Fitting a minibinder to the helical face of a TyeA domain protein

The surface this binder covers is mostly helical: a stretch of leucine, isoleucine, valine and methionine side chains with polar residues along its edges, next to a loop that offers backbone groups for hydrogen bonding. It belongs to a type III secretion system effector delivery regulator from Gammaproteobacteria, a TyeA domain-containing protein.

The target sequence, which may be just one domain of the protein: MPYQVTDLMSDIINLIEQRWVGSEEVWSLVDSMELGSSEQKISFLRELHKLVRQIPIDVFNDQEQRQNLIQALQAALDEAIDKEEEEMWDNDLD

The starting design, an 83-residue minibinder: SSEEFRRALEEARRESERLEELFRRSGLSPEEQLAKVEEAIAKVMSMAEGAVESTQEVLEAIYALAELYAAKNRLRREIAALQ

Predicted complex (target, then binder):
């Protein structure tokens, strides 16, 4: 079955509820979306990072859970930006 | 549709506000309040699932749900503290 927007909603909620998340779990979600460009991935990761910082802290079981998710999102975002810079560099040499 | 989503989102926010007011003025036990919050979450989730058509709408729906989930977690902690 194709990945639907309602699957994305469920996956984000599950990500928020997990006690521990690494950047690999964030990338699994992003990869499921099949976004076509680094720009789209960066845009989504920025928006999700912003969302997690803005929702009430009581959504999380504790501050460590919240910080863990924020850190995983920041790591994934940094990786996406690094990859975009590599692509631009490679295209410029061509 | 975008209009259906906006209506659903507004209704979700009204639901959250109604519950906050009800809980401030009522004598409901924490368990009764939790049941009301869980009903509201299910309602908003069902409305959002039927209406979301874009990533941005998904993010907005989650933001609207976050107030209800925060209330749920606060009540669960309150109930646990009473044990």
């Amino acid at each position: 079955m194709p990945y639907q927007v309602t699957d994305l909603m469920s996956d984000i909620i599950n990500l928020i509820e997990q006690r521990w998340v690494g950047s690999e779990e964030v990338w699994s979600l992003v990869d499921s979306m099949e976004l076509g460009s680094s720009e789209q991935k960066i845009s989504f990761l920025r928006e999700l990072h912003k969302l997690v910082r803005q929702i009430p802290i009581d959504v999380f079981n504790d501050q460590e859970q919240r910080q863990n998710l924020i850190q995983a999102l920041q790591a994934a975002l940094d990786e996406a930006i690094d990859k975009e810079e590599e692509e631009m560099w490679d295209n410029d040499l061509d | 549709s975008s209009e259906e989503f906006r209506r659903a989102l507004e209704e979700a926010r009204r639901e959250s506000e109604r519950l906050e007011e009800l809980f401030r003025r009522s004598g409901l036990s924490p368990e009764e309040q939790l049941a009301k919050v869980e009903e509201a979450i299910a309602k908003v989730m069902s409305m959002a699932e039927g209406a979301v058509e874009s990533t941005q709408e998904v993010l907005e729906a989650i933001y609207a749900l976050a107030e209800l989930y925060a209330a749920k977690n606060r009540l669960r902690r309150e109930i646990a503290a009473l044990q």

The binder's third helix supplies most of the interface. Its T55, V58 and I62 meet the target's hydrophobic residues, while its N73, R74 and R77 make polar contacts around target D58. The second helix adds contacts with target T6, M9 and I13.

All structures and changes in binding described here are computed, and none is measured in an experiment. Each trial makes one mutation in the baseline, meaning the best design so far.

Trial 1 is E67Q, at a third-helix glutamate that only grazes target P56. Predicted affinity falls, and the starting design remains the baseline. The glutamine rests more fully against P56, so the contacts do not explain the loss.

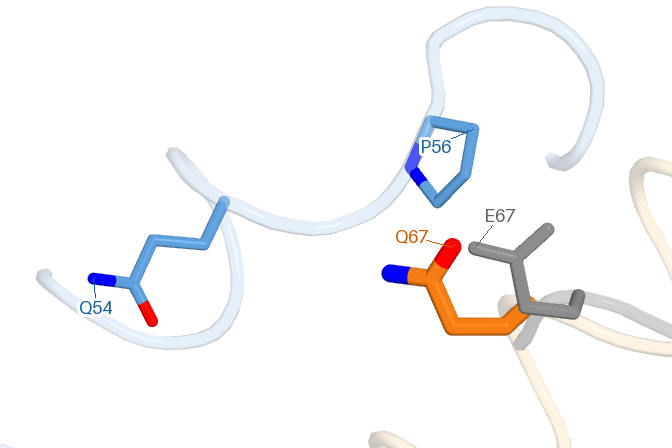
E67Q beside target Q54 and P56, with the old side chain in gray, the new one in orange and target residues in blue. These views use one predicted model apiece and draw its polar contacts as dashes; the description keeps to bonds found in a majority of the models.

Trial 2, A70F, replaces a third-helix alanine that sits against target P56, D58 and V59. Predicted affinity falls sharply. The binder adopts a different pose, with the phenylalanine meeting target Y3, Q4, V5 and L8. The original site probably has no room for the ring, and the alanine stays.

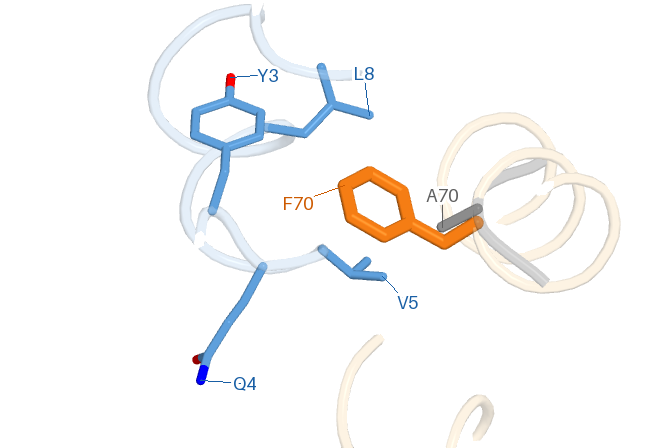
A70F with target Y3, Q4, V5 and L8, the old binder superimposed on the new pose.

Trial 3 reverses a charge on the second helix with E49K, where the glutamate lies against target T6 and M9. Predicted affinity rises, and this design becomes the baseline. The lysine keeps the T6 contact and trades M9 for a hydrogen bond to target S10, while binder A61 picks up M9. The new bond may be the benefit, and a positive charge may also suit a target that is acidic overall.

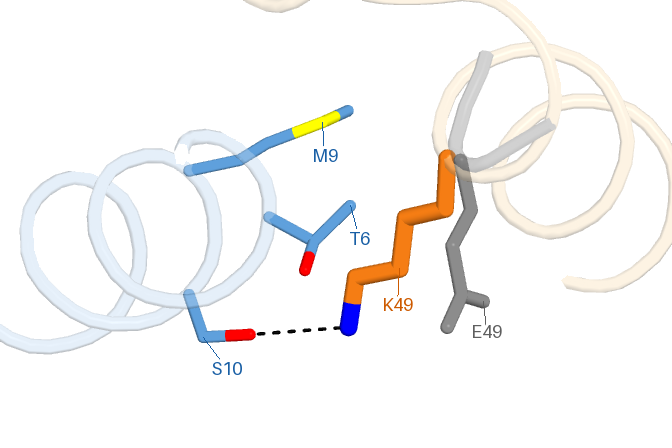
E49K near target T6, M9 and S10.

In trial 4, N73G removes a third-helix side chain that hydrogen bonds to the backbone of target D58 and V59. The result is a large fall in predicted affinity. Glycine holds no steady contact, and although new contacts form with target V5 and E47, the binder loses the K49 bond to S10 and the T55 contact with L8. The asparagine likely anchors this end of the interface, and glycine may also loosen the helix.

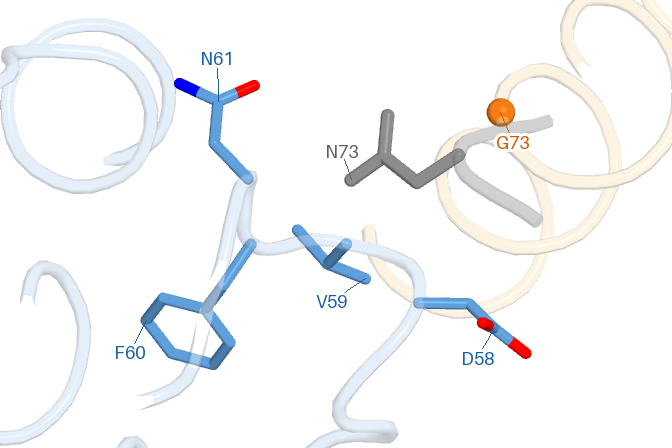
N73G alongside target D58, V59, F60 and N61.

Trial 5, K49N, changes the lysine that touches target T6 and bonds to S10. Predicted affinity falls, so lysine is retained. Asparagine still meets T6 but makes no bond to S10, perhaps because it is too short. Elsewhere, binder V52 gains a contact with target V5, and binder A61 leaves M9.

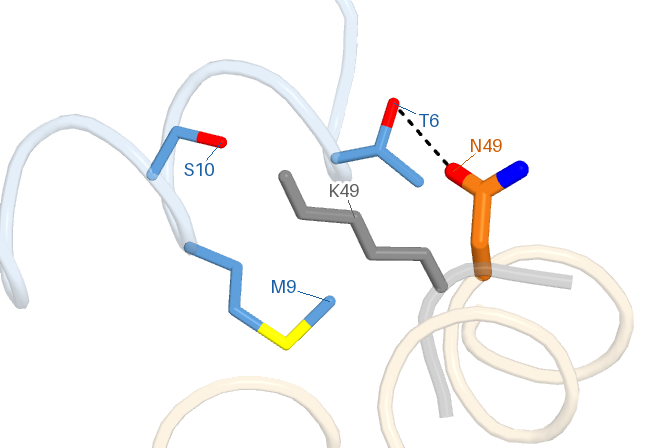
K49N with target T6, M9 and S10.

Trial 6 makes E53G in the loop between the binder's second and third helices, where the glutamate just brushes target V5. Here predicted affinity falls. Glycine has the same faint contact, but its surroundings shift: binder F5 meets target V5 and M9, binder M45 moves from target I13 to M9, and the S10 bond and the T55 contact with L8 disappear. A more flexible loop may seat the helices less well.

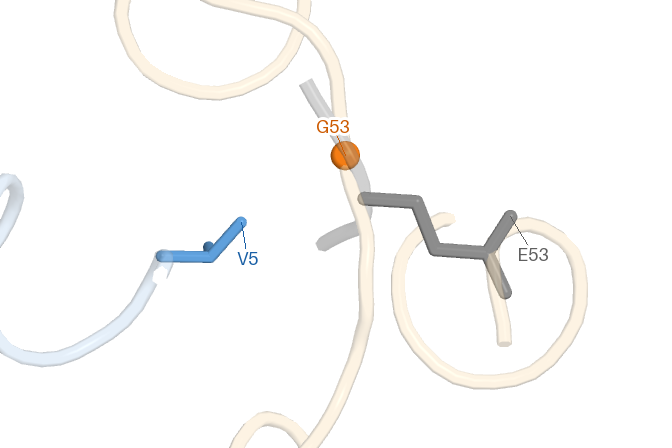
E53G next to target V5.

Trial 7 is I62N, at a third-helix isoleucine nestled among target I12, I13 and L51. Predicted affinity falls steeply. The asparagine touches target M9 and I12, leaving I13 and L51, and the S10 bond is lost as neighboring contacts rearrange. The likely cost is placing a polar amide among hydrocarbon side chains that cannot satisfy its hydrogen bonds.

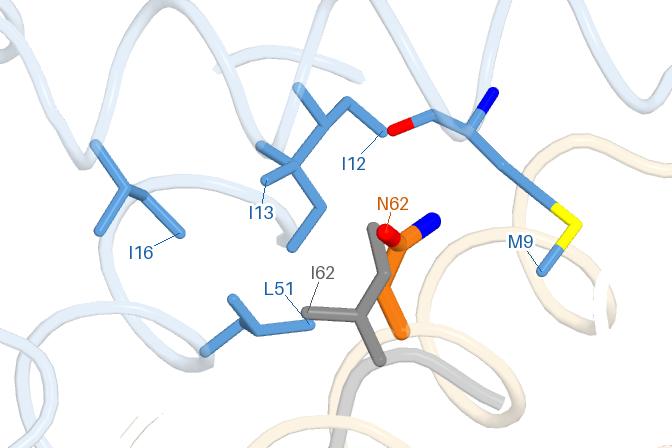
I62N among target M9, I12, I13, I16 and L51.

One helical turn earlier, binder V58 fits against target V5, L8 and M9, and trial 8 makes V58F. This brings a large fall in predicted affinity. Phenylalanine keeps only M9, binder T55 comes away from target L8 and F44, and binder M45 leaves I13. A salt bridge appears between binder K72 and target E17, but the bulky ring seems to wedge the hydrophobic surfaces apart.

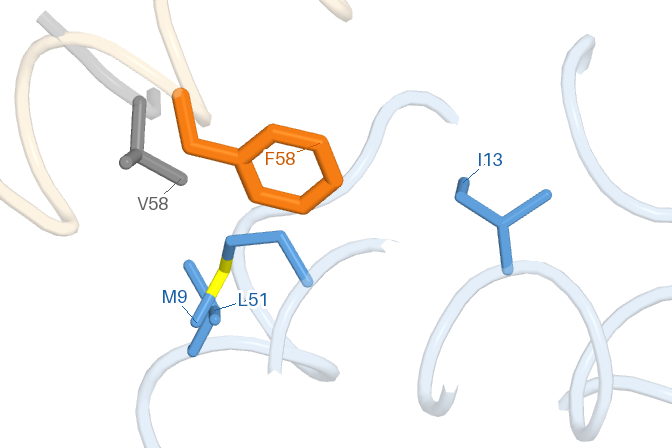
V58F with target M9, I13 and L51, the old binder superimposed on the new pose.

Trial 9, N73F, returns to the asparagine that bonds to the backbone of target D58 and V59. Predicted affinity falls a long way, and the binder can no longer be placed reliably on the target. Glycine and phenylalanine differ greatly in size, but neither has a side chain that can hydrogen bond, which suggests that the amide is what matters.

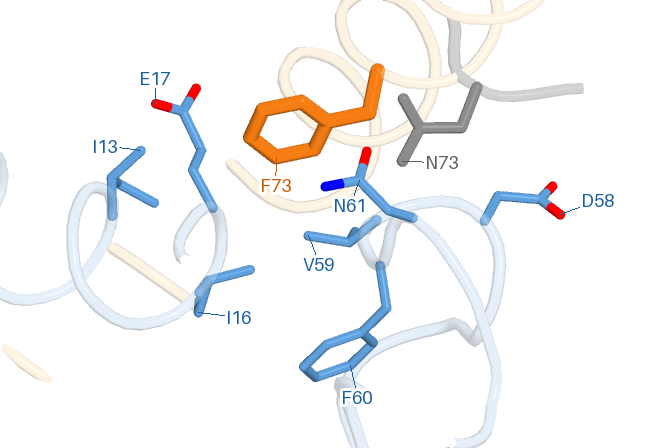
N73F with target I13, I16, E17 and the stretch from D58 to N61.

In trial 10, K72E reverses the charge of a third-helix lysine in marginal contact with target E17. Predicted affinity falls heavily, and the pose is too uncertain to read contacts from. Repulsion between the new glutamate and E17 is a plausible cause, since charges can act without close packing.

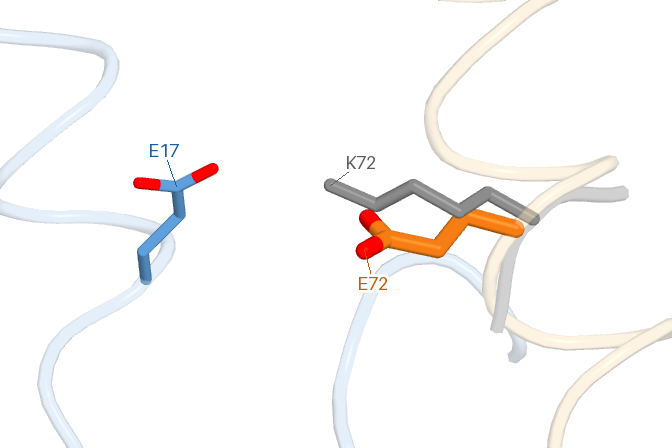
K72E near target E17, with the variant superimposed on the earlier design's pose.

Trial 11 tries V58M at the valine that meets target V5, L8 and M9. The fall in predicted affinity is large, and no dependable binding arrangement emerges. Flexible methionine thus fares poorly, as rigid phenylalanine does, so the site appears to need a compact side chain. The baseline still carries only E49K.

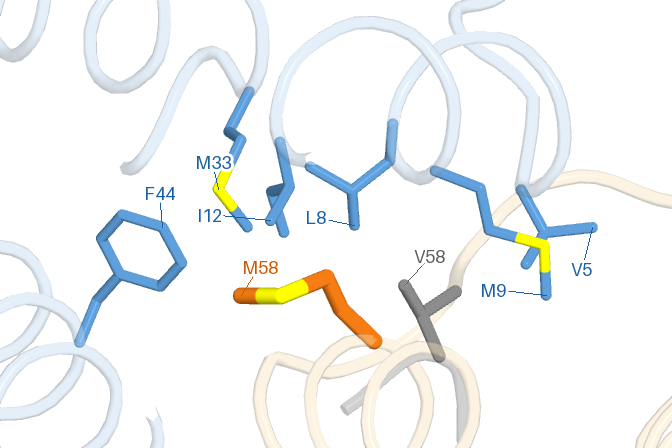
V58M amid target V5, L8, M9, I12, M33 and F44.

Trial 12, A66S, adds a hydroxyl to a third-helix alanine resting on target I55. Predicted affinity rises, and A66S joins E49K in the baseline. Serine also rests on I55, with no new hydrogen bond to the target. Binder M45 gains target M9 and binder L59 gains E47, while binder Y63 loses I55. A subtle reseating of the helices may be responsible, though the contacts give no clear answer.

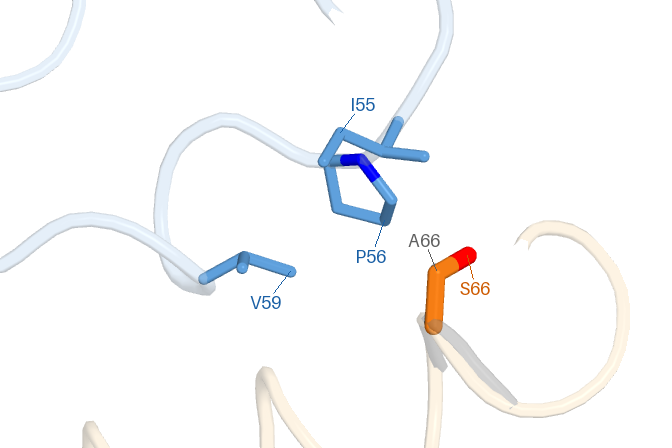
A66S beside target I55, P56 and V59.

Trial 13 is M45T, at a second-helix methionine spanning target M9 and I13. Predicted affinity is about unchanged, and the mutation is not carried forward. Threonine only skims M9, while binder K72 forms a salt bridge with target E17. Either the methionine contributes little or the bridge makes up for its loss.

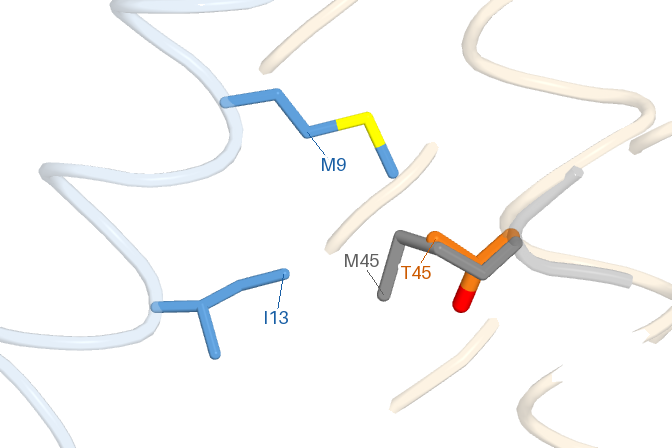
M45T with target M9 and I13.

Trial 14 makes S66F at the serine lying against target I55. Predicted affinity falls sharply, even though the ring reaches target I16, L51, I55 and P56. Touching more residues need not mean a better fit: alanine and serine both do much better here, so phenylalanine probably crowds the interface.

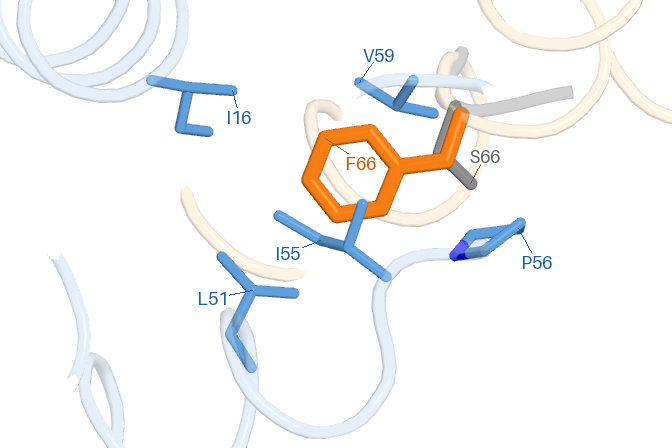
S66F among target I16, L51, I55, P56 and V59.

In trial 15, A70R replaces the alanine that now touches target P56 and D58. A large fall in predicted affinity follows. The arginine forms a salt bridge with D58, but it leaves P56, and binder R74 loses its own bridge and packing with D58. The new residue seems merely to displace an existing partner while, like phenylalanine, adding bulk where space is tight.

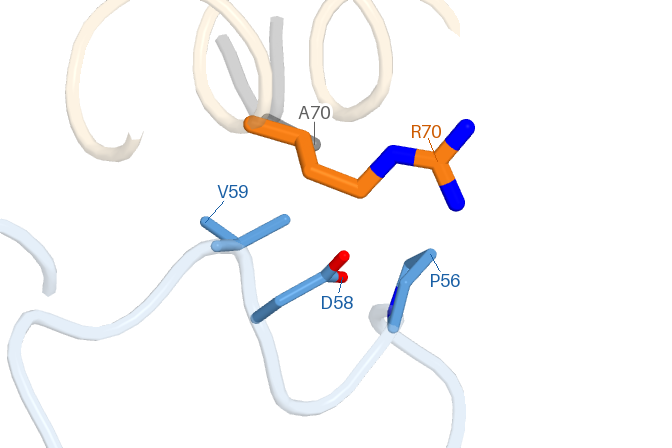
A70R near target P56, D58 and V59.

Trial 16, R77K, changes a third-helix arginine that makes a salt bridge with target D58 and a hydrogen bond to the backbone of F60. Predicted affinity holds roughly steady, and the baseline keeps arginine. The lysine instead lies against target N61 and bonds to its backbone, apparently a fair exchange.

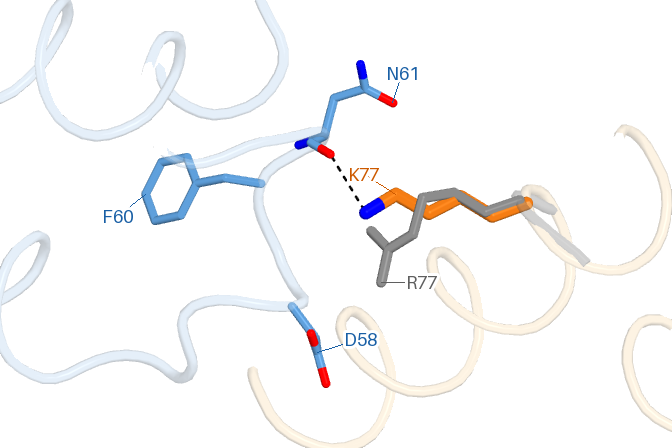
R77K with target D58, F60 and N61.

Trial 17 is E53Q, at the loop glutamate that lightly touches target V5. There is no real change in predicted affinity, so glutamate stays. Glutamine grazes V5 in the same way, though binder A61 loses target M9. The charge looks dispensable, which supports flexibility as the problem with glycine here.

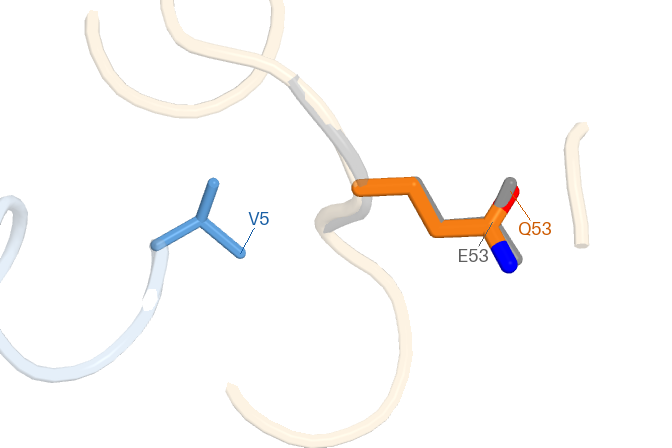
E53Q beside target V5.

Trial 18, V52K, alters the neighboring loop valine, which has only glancing contact with target V5 and T6. Predicted affinity falls steeply. The lysine just brushes V5, binder K49 loses both target T6 and S10, and binder M45 loses I13, while binder T55 picks up target M33. The valine may help position the second helix despite touching so little itself.

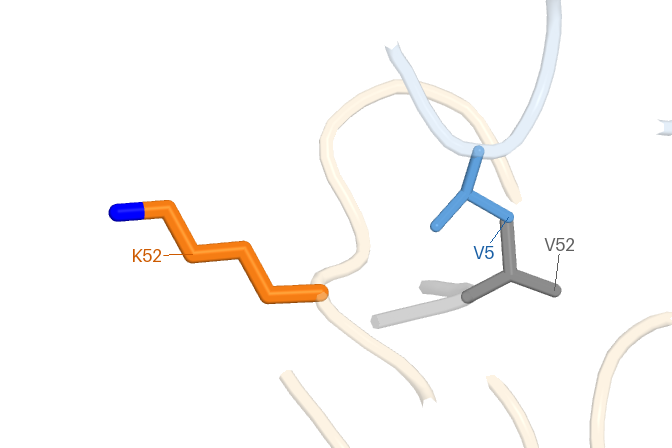
V52K near target V5, the old binder superimposed on the new pose.

The best design overall is the one from trial 12, carrying E49K and A66S. Its predicted affinity is far above that of the starting design, and its interface is modelled with confidence.

Its sequence: SSEEFRRALEEARRESERLEELFRRSGLSPEEQLAKVEEAIAKVMSMAKGAVESTQEVLEAIYALSELYAAKNRLRREIAALQ

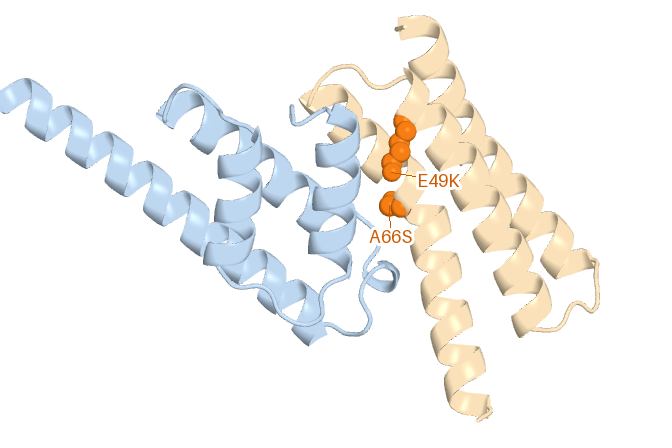
The final complex, with the target in pale blue, the binder in pale orange and the side chains that differ from the start as orange spheres.

Against this target, the predictions favor a closely fitted third helix. Binder position 58 wants a compact hydrophobic residue such as valine against target V5, L8 and M9, and position 62 wants a hydrophobic one such as isoleucine against target M9, I12, I13 and L51. Positions 66 and 70 do best small, with serine facing target I55 and alanine facing P56 and D58.

Around that core, the predictions favor well-placed polar groups: asparagine at binder position 73 to bond with the target backbone near D58, basic residues at 74 and 77 nearby, and lysine at 49 to reach target S10. There is some latitude, with threonine tolerated at binder position 45, glutamine at 53 and lysine at 77. What they disfavor in the binder is bulk at 58, 66 or 70, a polar amide at 62, losing the amide at 73, a negative charge at 72 near target E17, and the loop mutations V52K and E53G, which appear to unsettle contacts well beyond their own.